# Reading the interface between a minibinder and a perlucin-like protein

A tyrosine stands out from a helix of the perlucin-like protein of Haliotis, offering an aromatic ring for packing and a hydroxyl for hydrogen bonding. This protein is our target, and the design facing it is a 64-residue minibinder with two helices and an acidic tail.

Target sequence: MSTAMAPHQVLTLMVVGVCMFMQVQGDRCPLGFVRYKTSCYWFSTTKGSFSEARSMCRYLRSDLAKVTSKDEDDFIRHFALVRGKAEAYYLGGTDLRLEGRWMWEGEETQMPYTNWGSGQPNGRNKQNCIDIRKSVQNYKWNDIECHGIYNFICECSVLK

Starting binder: MPELTPKQRAALERQIAEIEAMIAHILESGDDQPEVLAALQRMLARLERHYADGDPSLVDVDDD

All structures and outcomes here come from computation, with no affinity ever measured.

The tyrosine is target Tyr59, which shares its helix with Glu52, Ser55 and Met56, near a loop carrying Thr45, Thr46 and Lys47. Every mutation is made in the binder, and each mutant is compared with the parent sequence, meaning the best design so far.

## 1. Q15V and A39Y

What happens with Q15V in the first helix and A39Y in the second? The mutant underperforms badly in silico and is set aside. In the parent sequence, Gln15 rests on target Thr46 and Ala39 on target Glu52, whereas the mutant cannot be placed reliably. Tyrosine may be too bulky for alanine's space, though the mutations cannot be judged separately.

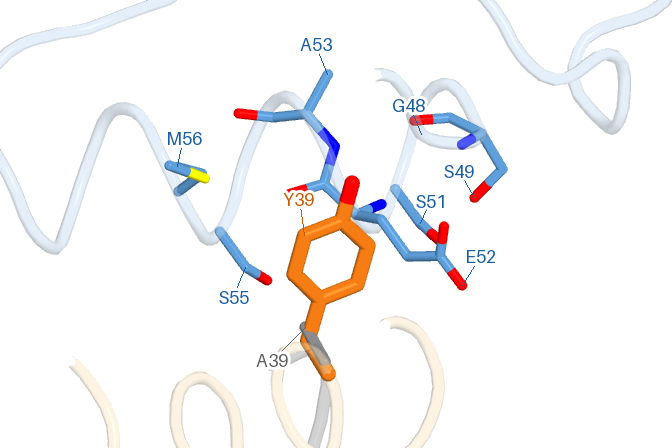
A39Y is overlaid on the parent pose near target Glu52, Ser55 and Met56, with the old side chain gray, the new one orange and target residues blue. Throughout, dashed lines are the polar contacts of just the one model drawn; only those that persist from model to model count as bonds in the text.

## 2. E35G, M43L and R46M

How does the second helix respond to E35G, M43L and R46M? A large predicted loss follows. Binder Glu35 and Arg46 originally form salt bridges with target Arg58 and Glu52, respectively, while binder Met43 lies against target Glu52 and Met56. The mutant has no dependable pose, plausibly because those charges vanish and glycine loosens the helix.

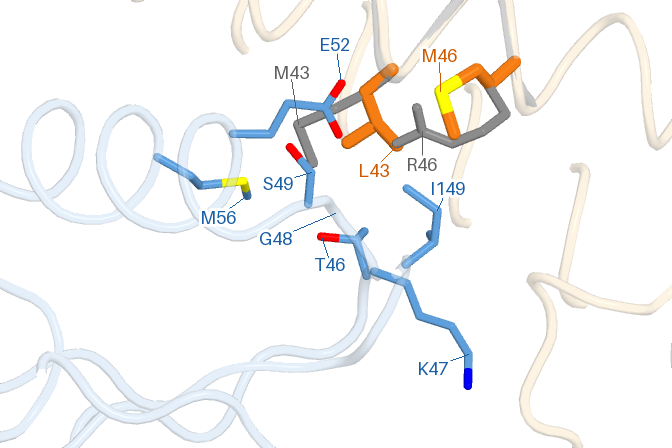
M43L and R46M are overlaid on the parent pose beside target Glu52, Met56 and Ile149.

## 3. E35R and L58H

What about E35R in the second helix with L58H in the tail? The pair is predicted to diminish binding sharply. Binder His58 keeps leucine's contact with target Ile149 and adds a backbone hydrogen bond to target Lys47. Binder Arg35, however, loses the bridge to target Arg58 and only grazes target Ser55, so repulsion between like charges may contribute.

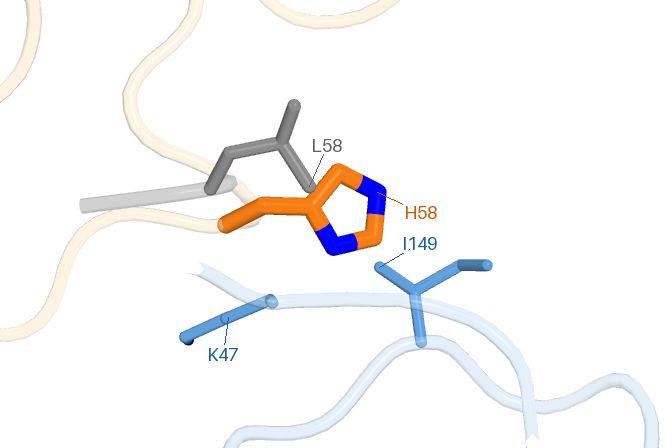
L58H is shown with target Lys47 and Ile149.

## 4. Q15V, I26L and L58Y

Where do Q15V, I26L and L58Y lead? The calculation disfavors them. Binder Val15 packs against target Thr45 and Thr46, and binder Tyr58 trades target Ile149 for packing and hydrogen bonds at Thr46 and Lys47. In the first helix, binder Leu26 loses isoleucine's hold on target Tyr59, suggesting that shape matters even between isomers.

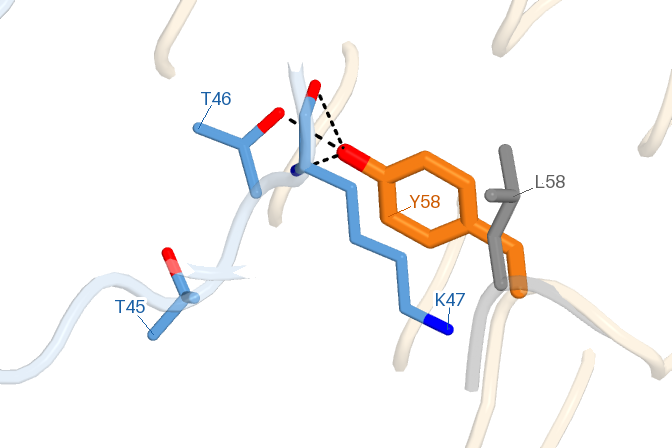
L58Y appears near target Thr45, Thr46 and Lys47, with the old binder overlaid on the new pose.

## 5. Q33M and E48L

Do Q33M, in the loop between the helices, and E48L, in the second helix, make a difference? They are predicted to boost binding, and both enter the parent sequence. Neither original residue touches the target consistently. Binder Met33 now brushes target Arg58 and Tyr59, perhaps extending the nonpolar cover around the ring. Binder Leu48 still has no lasting contact, so the contacts explain little of the gain.

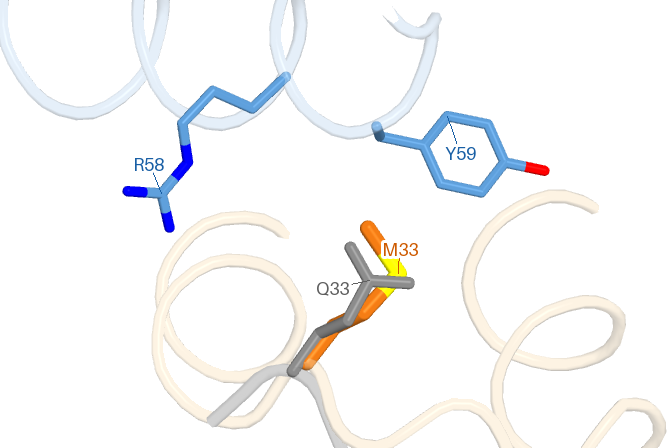
Q33M is shown beside target Arg58 and Tyr59.

## 6. I26H and R46K

How do I26H and the charge-preserving R46K fare? They are predicted to be strongly deleterious. In the parent sequence, Ile26 meets target Tyr59, while Arg46 pairs with target Glu52 and leans on target Ile149. No reliable pose emerges for the mutant. Histidine is more polar than isoleucine and lysine lacks arginine's broad, flat tip, so either could be responsible.

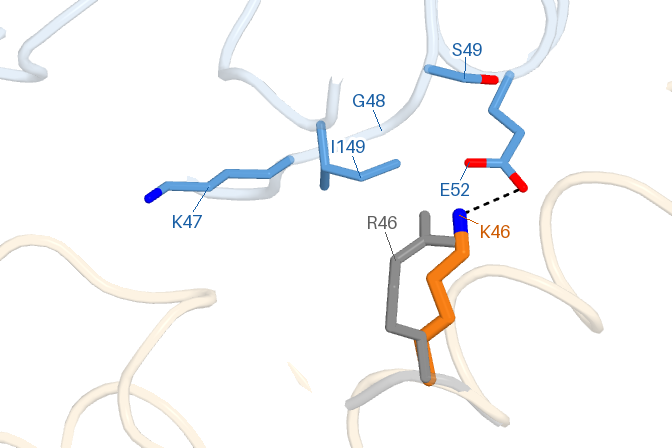
R46K is shown with target Glu52 and Ile149.

## 7. Q15D and H25N

What comes of Q15D and H25N in the first helix? The result is a predicted gain, and both are carried forward. Binder Asp15 hydrogen-bonds to target Thr45, where glutamine reached the backbone, and still packs against target Thr45 and Thr46. Binder Asn25 preserves histidine's hydrogen bond to target Tyr59. In the tail, binder Asp62 gains packing and a salt bridge with target Lys85, which may share the credit.

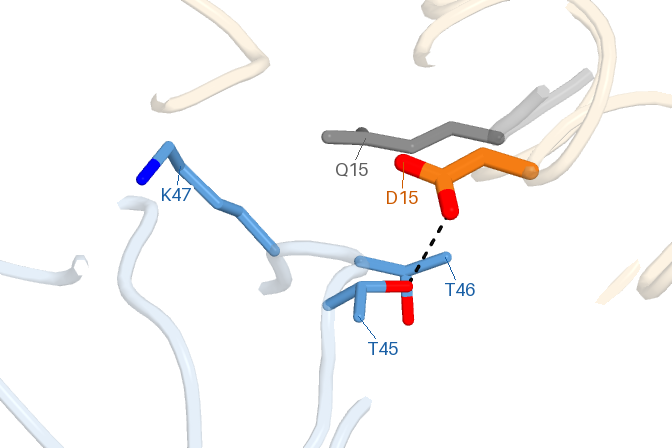
Q15D is shown beside target Thr45, Thr46 and Lys47.

## 8. I26F and L40H

What if I26F and L40H put a ring on each helix? This mutant is heavily disfavored by the calculation. Binder Ile26 and Leu40 cover target Tyr59 and Met56, respectively, and with their replacements the placement becomes uncertain. Phenylalanine may crowd the tyrosine, and polar histidine may be a poor neighbor for methionine.

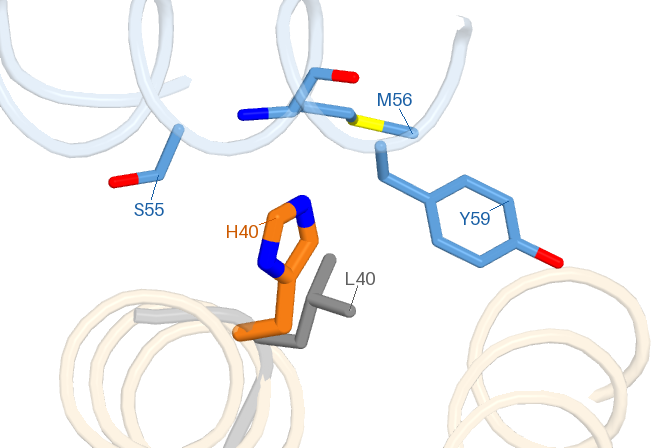
L40H is overlaid on the parent pose near target Ser55, Met56 and Tyr59.

## 9. I19T and R42K

How much do I19T in the first helix and R42K in the second matter? Together they bring a steep predicted loss. Binder Thr19 gives up isoleucine's packing on target Thr46 and Met56, and binder Lys42 only skims target Glu52, where arginine made a salt bridge. Binder Asp15 also releases target Thr45. Similar size or charge does not guarantee the same contacts.

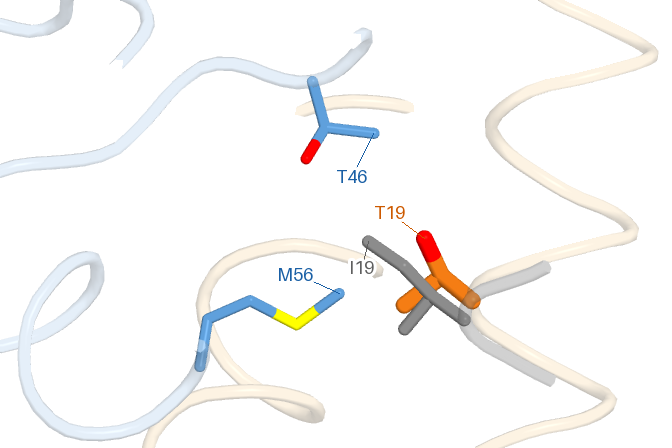
I19T is shown with target Thr46 and Met56.

## 10. E18Y and R42T

What does E18Y in the first helix do alongside R42T? The mutant underperforms in silico. Binder Tyr18 settles against target Trp42 and Met56, which glutamate only brushed, but binder Thr42 cannot bridge to target Glu52. Binder Asp15 and Ile19 also lose target Thr45 and Thr46, respectively. The new packing apparently fails to compensate.

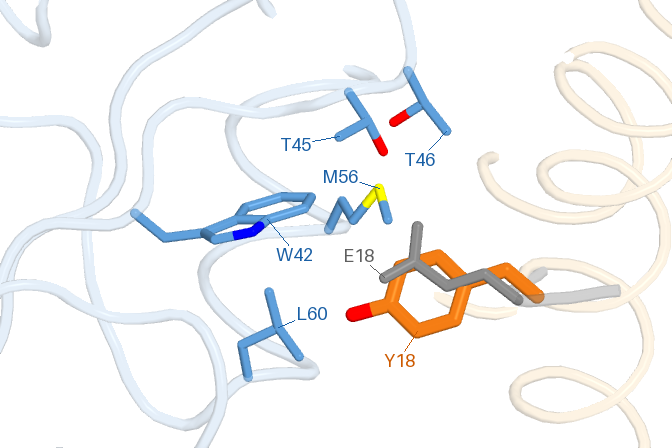
E18Y is shown among target Trp42, Thr45, Thr46 and Met56.

## 11. E18L, I26F and R42H

How do E18L, I26F and R42H combine? They are predicted to diminish binding greatly. Binder Phe26 loses target Tyr59, and binder His42 scarcely reaches target Glu52. Binder Leu18 leaves glutamate's neighbors for target Val15, while binder Asp15 and Ile19 lose contacts with the target threonines, suggesting that the binder shifts.

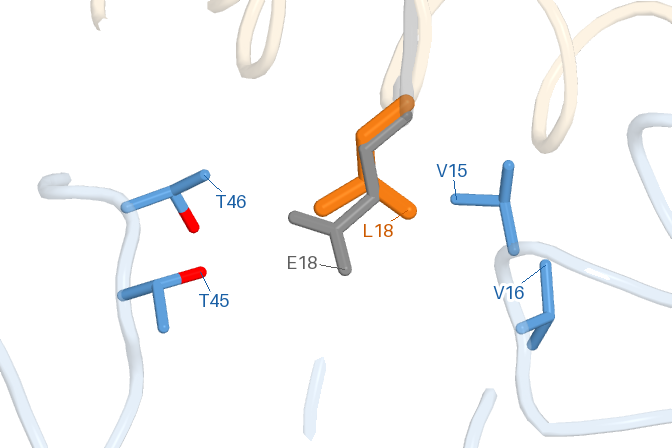
E18L appears with target Val15, Val16, Thr45 and Thr46, with the old binder overlaid on the new pose.

## 12. D15N, E18M and L40F

What follows from D15N, E18M and L40F? The mutant outperforms in silico and becomes the parent sequence. Binder Asn15 hydrogen-bonds to target Thr46 and the backbone of Thr45, and binder Met18 turns a glancing contact with target Thr46 into packing. Binder Phe40 keeps leucine's contact with target Met56 and also reaches Tyr59. These additions seem to outweigh binder Ile19 losing target Thr46 and binder Met43 losing target Phe152.

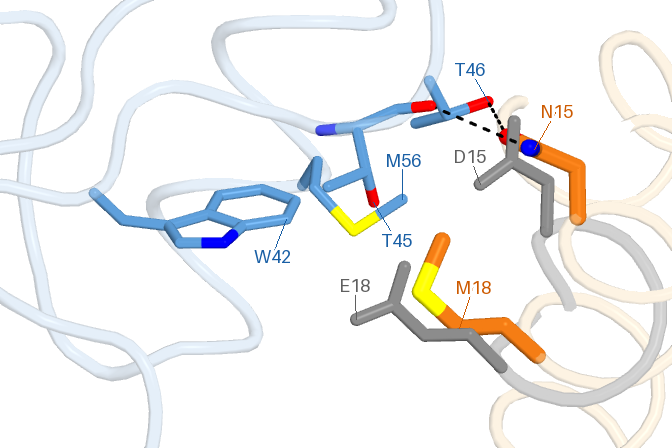
D15N and E18M are shown with target Trp42, Thr45, Thr46 and Met56.

## 13. R46Y, S57Y and V59Y

What do the tyrosines of R46Y, S57Y and V59Y bring? The predicted loss is large. Binder Ser57 and Val59, in the tail, only graze target Lys47, whereas binder Arg46 engages target Glu52 and Ile149. The mutant finds no trustworthy pose, possibly from losing that salt bridge or from crowding the tail.

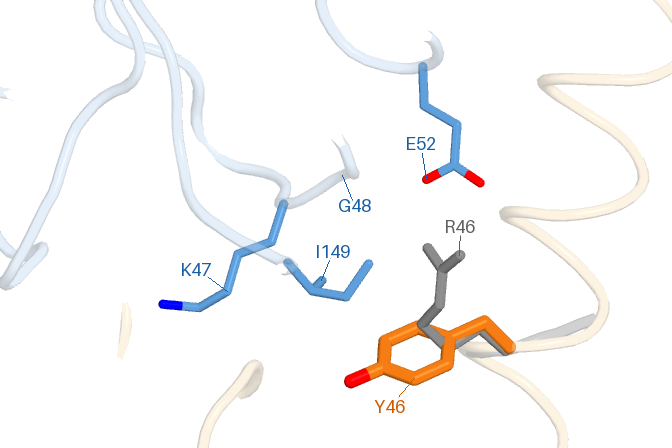
R46Y is overlaid on the parent pose near target Lys47, Glu52 and Ile149.

## 14. N15H, V36E and D60L

How does the design take N15H, V36E and D60L? The calculation strongly disfavors them. Binder His15 loses the hydrogen bond to target Thr46, and binder Glu36, in the second helix, keeps target Ser55 but loses Tyr59. In the tail, binder Leu60 touches target Ala86 in place of bridging to Lys47 and packing on Lys85. Contacts gained elsewhere appear too little to offset these losses.

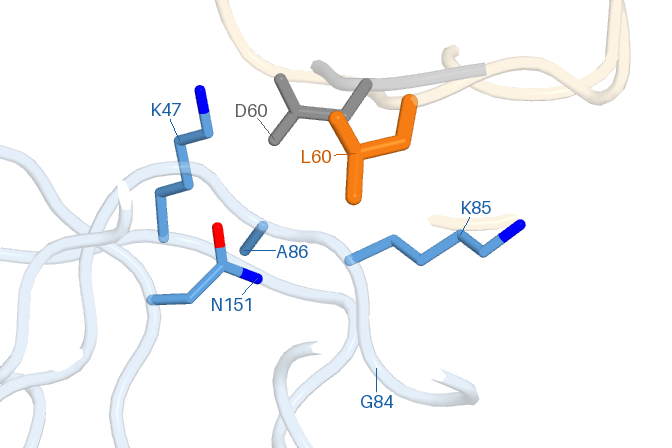
D60L is shown near target Lys47, Lys85 and Ala86.

## 15. N15S and R42L

What is the effect of N15S with R42L? The pair is predicted to be highly deleterious. Binder Ser15 makes only faint contact with target Thr45 and Thr46, probably being too short for asparagine's hydrogen bonds. Binder Leu42 stays near target Glu52 but has no charge to pair with it.

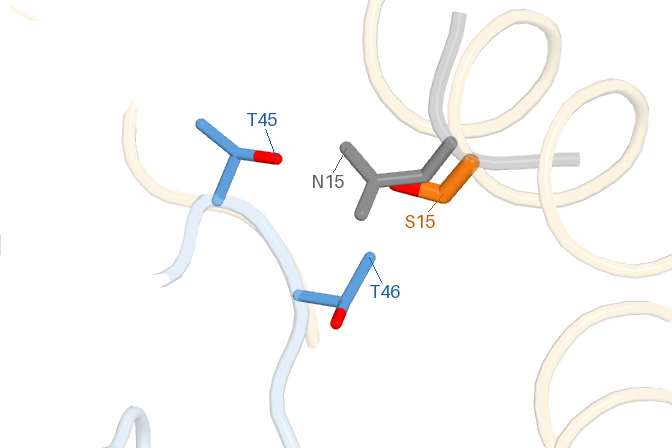
N15S is shown beside target Thr45 and Thr46.

## 16. R46N, S57Y and D62Q

Where do R46N, S57Y and D62Q leave the binder? It underperforms by a wide margin in silico. Neutral amides replace the charges that bridge to target Glu52 and Lys85, and a bulky ring replaces serine beside target Lys47. Lost charge pairing is a reasonable explanation, but there is no reliable pose to check it against.

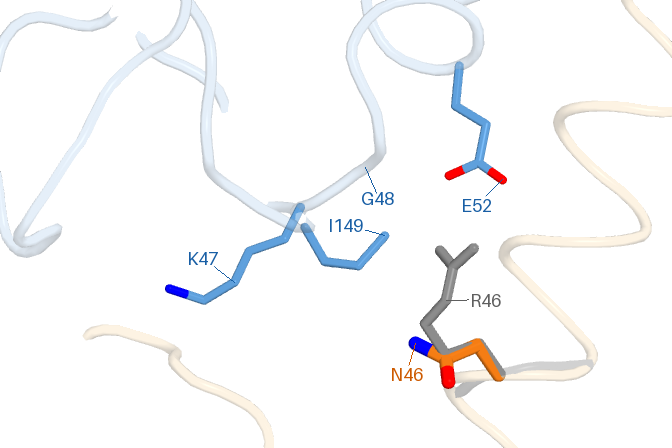
R46N is overlaid on the parent pose beside target Glu52 and Ile149.

## 17. R46H and D60K

What happens when R46H accompanies D60K? Predicted binding falls sharply, so the parent sequence stands. The original residues bridge to target Glu52 and Lys47, respectively, and the mutant's placement is unresolved. Histidine is short and mostly neutral, while binder Lys60 may be repelled by target Lys47 and Lys85.

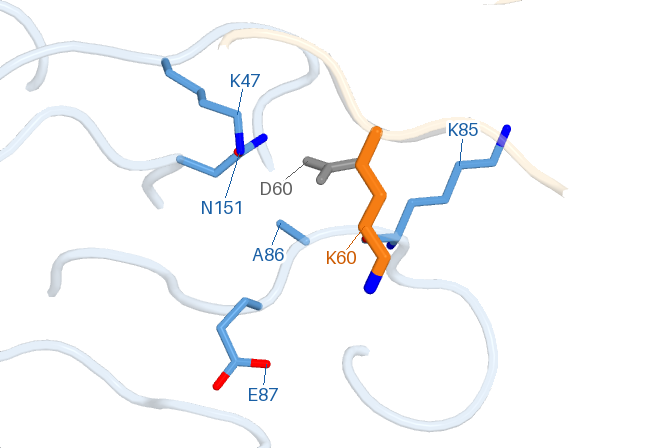
D60K is overlaid on the parent pose near target Lys47 and Lys85.

## What the predictions favor

The best design is mutant 12, which far outperforms the start in silico and differs from it by Q15N, E18M, H25N, Q33M, L40F and E48L. Its interface is modelled with confidence.

Final binder: MPELTPKQRAALERNIAMIEAMIANILESGDDMPEVLAAFQRMLARLLRHYADGDPSLVDVDDD

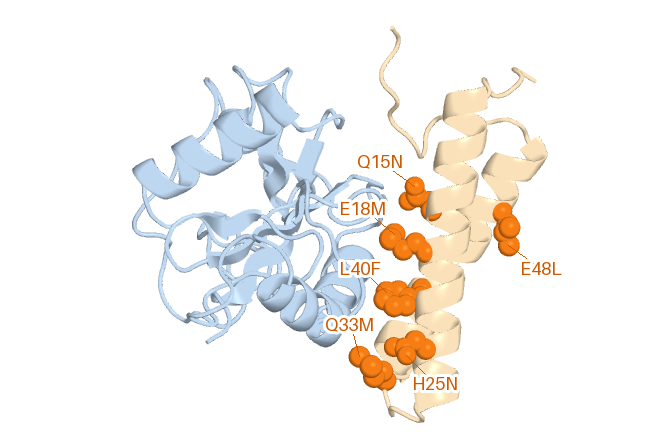
The final complex shows the target in pale blue and the binder in pale orange, with side chains that differ from the start as orange spheres.

Because every mutant combines mutations, preferences at single positions remain inferences. Around target Met56 and Tyr59, the predictions favor a fitted nonpolar surface made of binder Met22, Ile26, Met33, Val36, Phe40 and Met43, with a hydrogen bond from binder Asn25. At target Thr45 and Thr46, they favor a compact hydrogen-bonding residue such as binder Asn15, with flexible Met18 beside it.

They also favor complementary charge: binder Arg42 and Arg46 against target Glu52, with little Ala39 alongside, and binder Asp60 and Asp62 against target Lys47 and Lys85. Every mutant that replaces either arginine, even with lysine, is a predicted loss. The calculations likewise argue against replacing binder Ile26, enlarging Ala39, making positions 19, 36 or 40 polar, or removing the tail's charges at 60 and 62.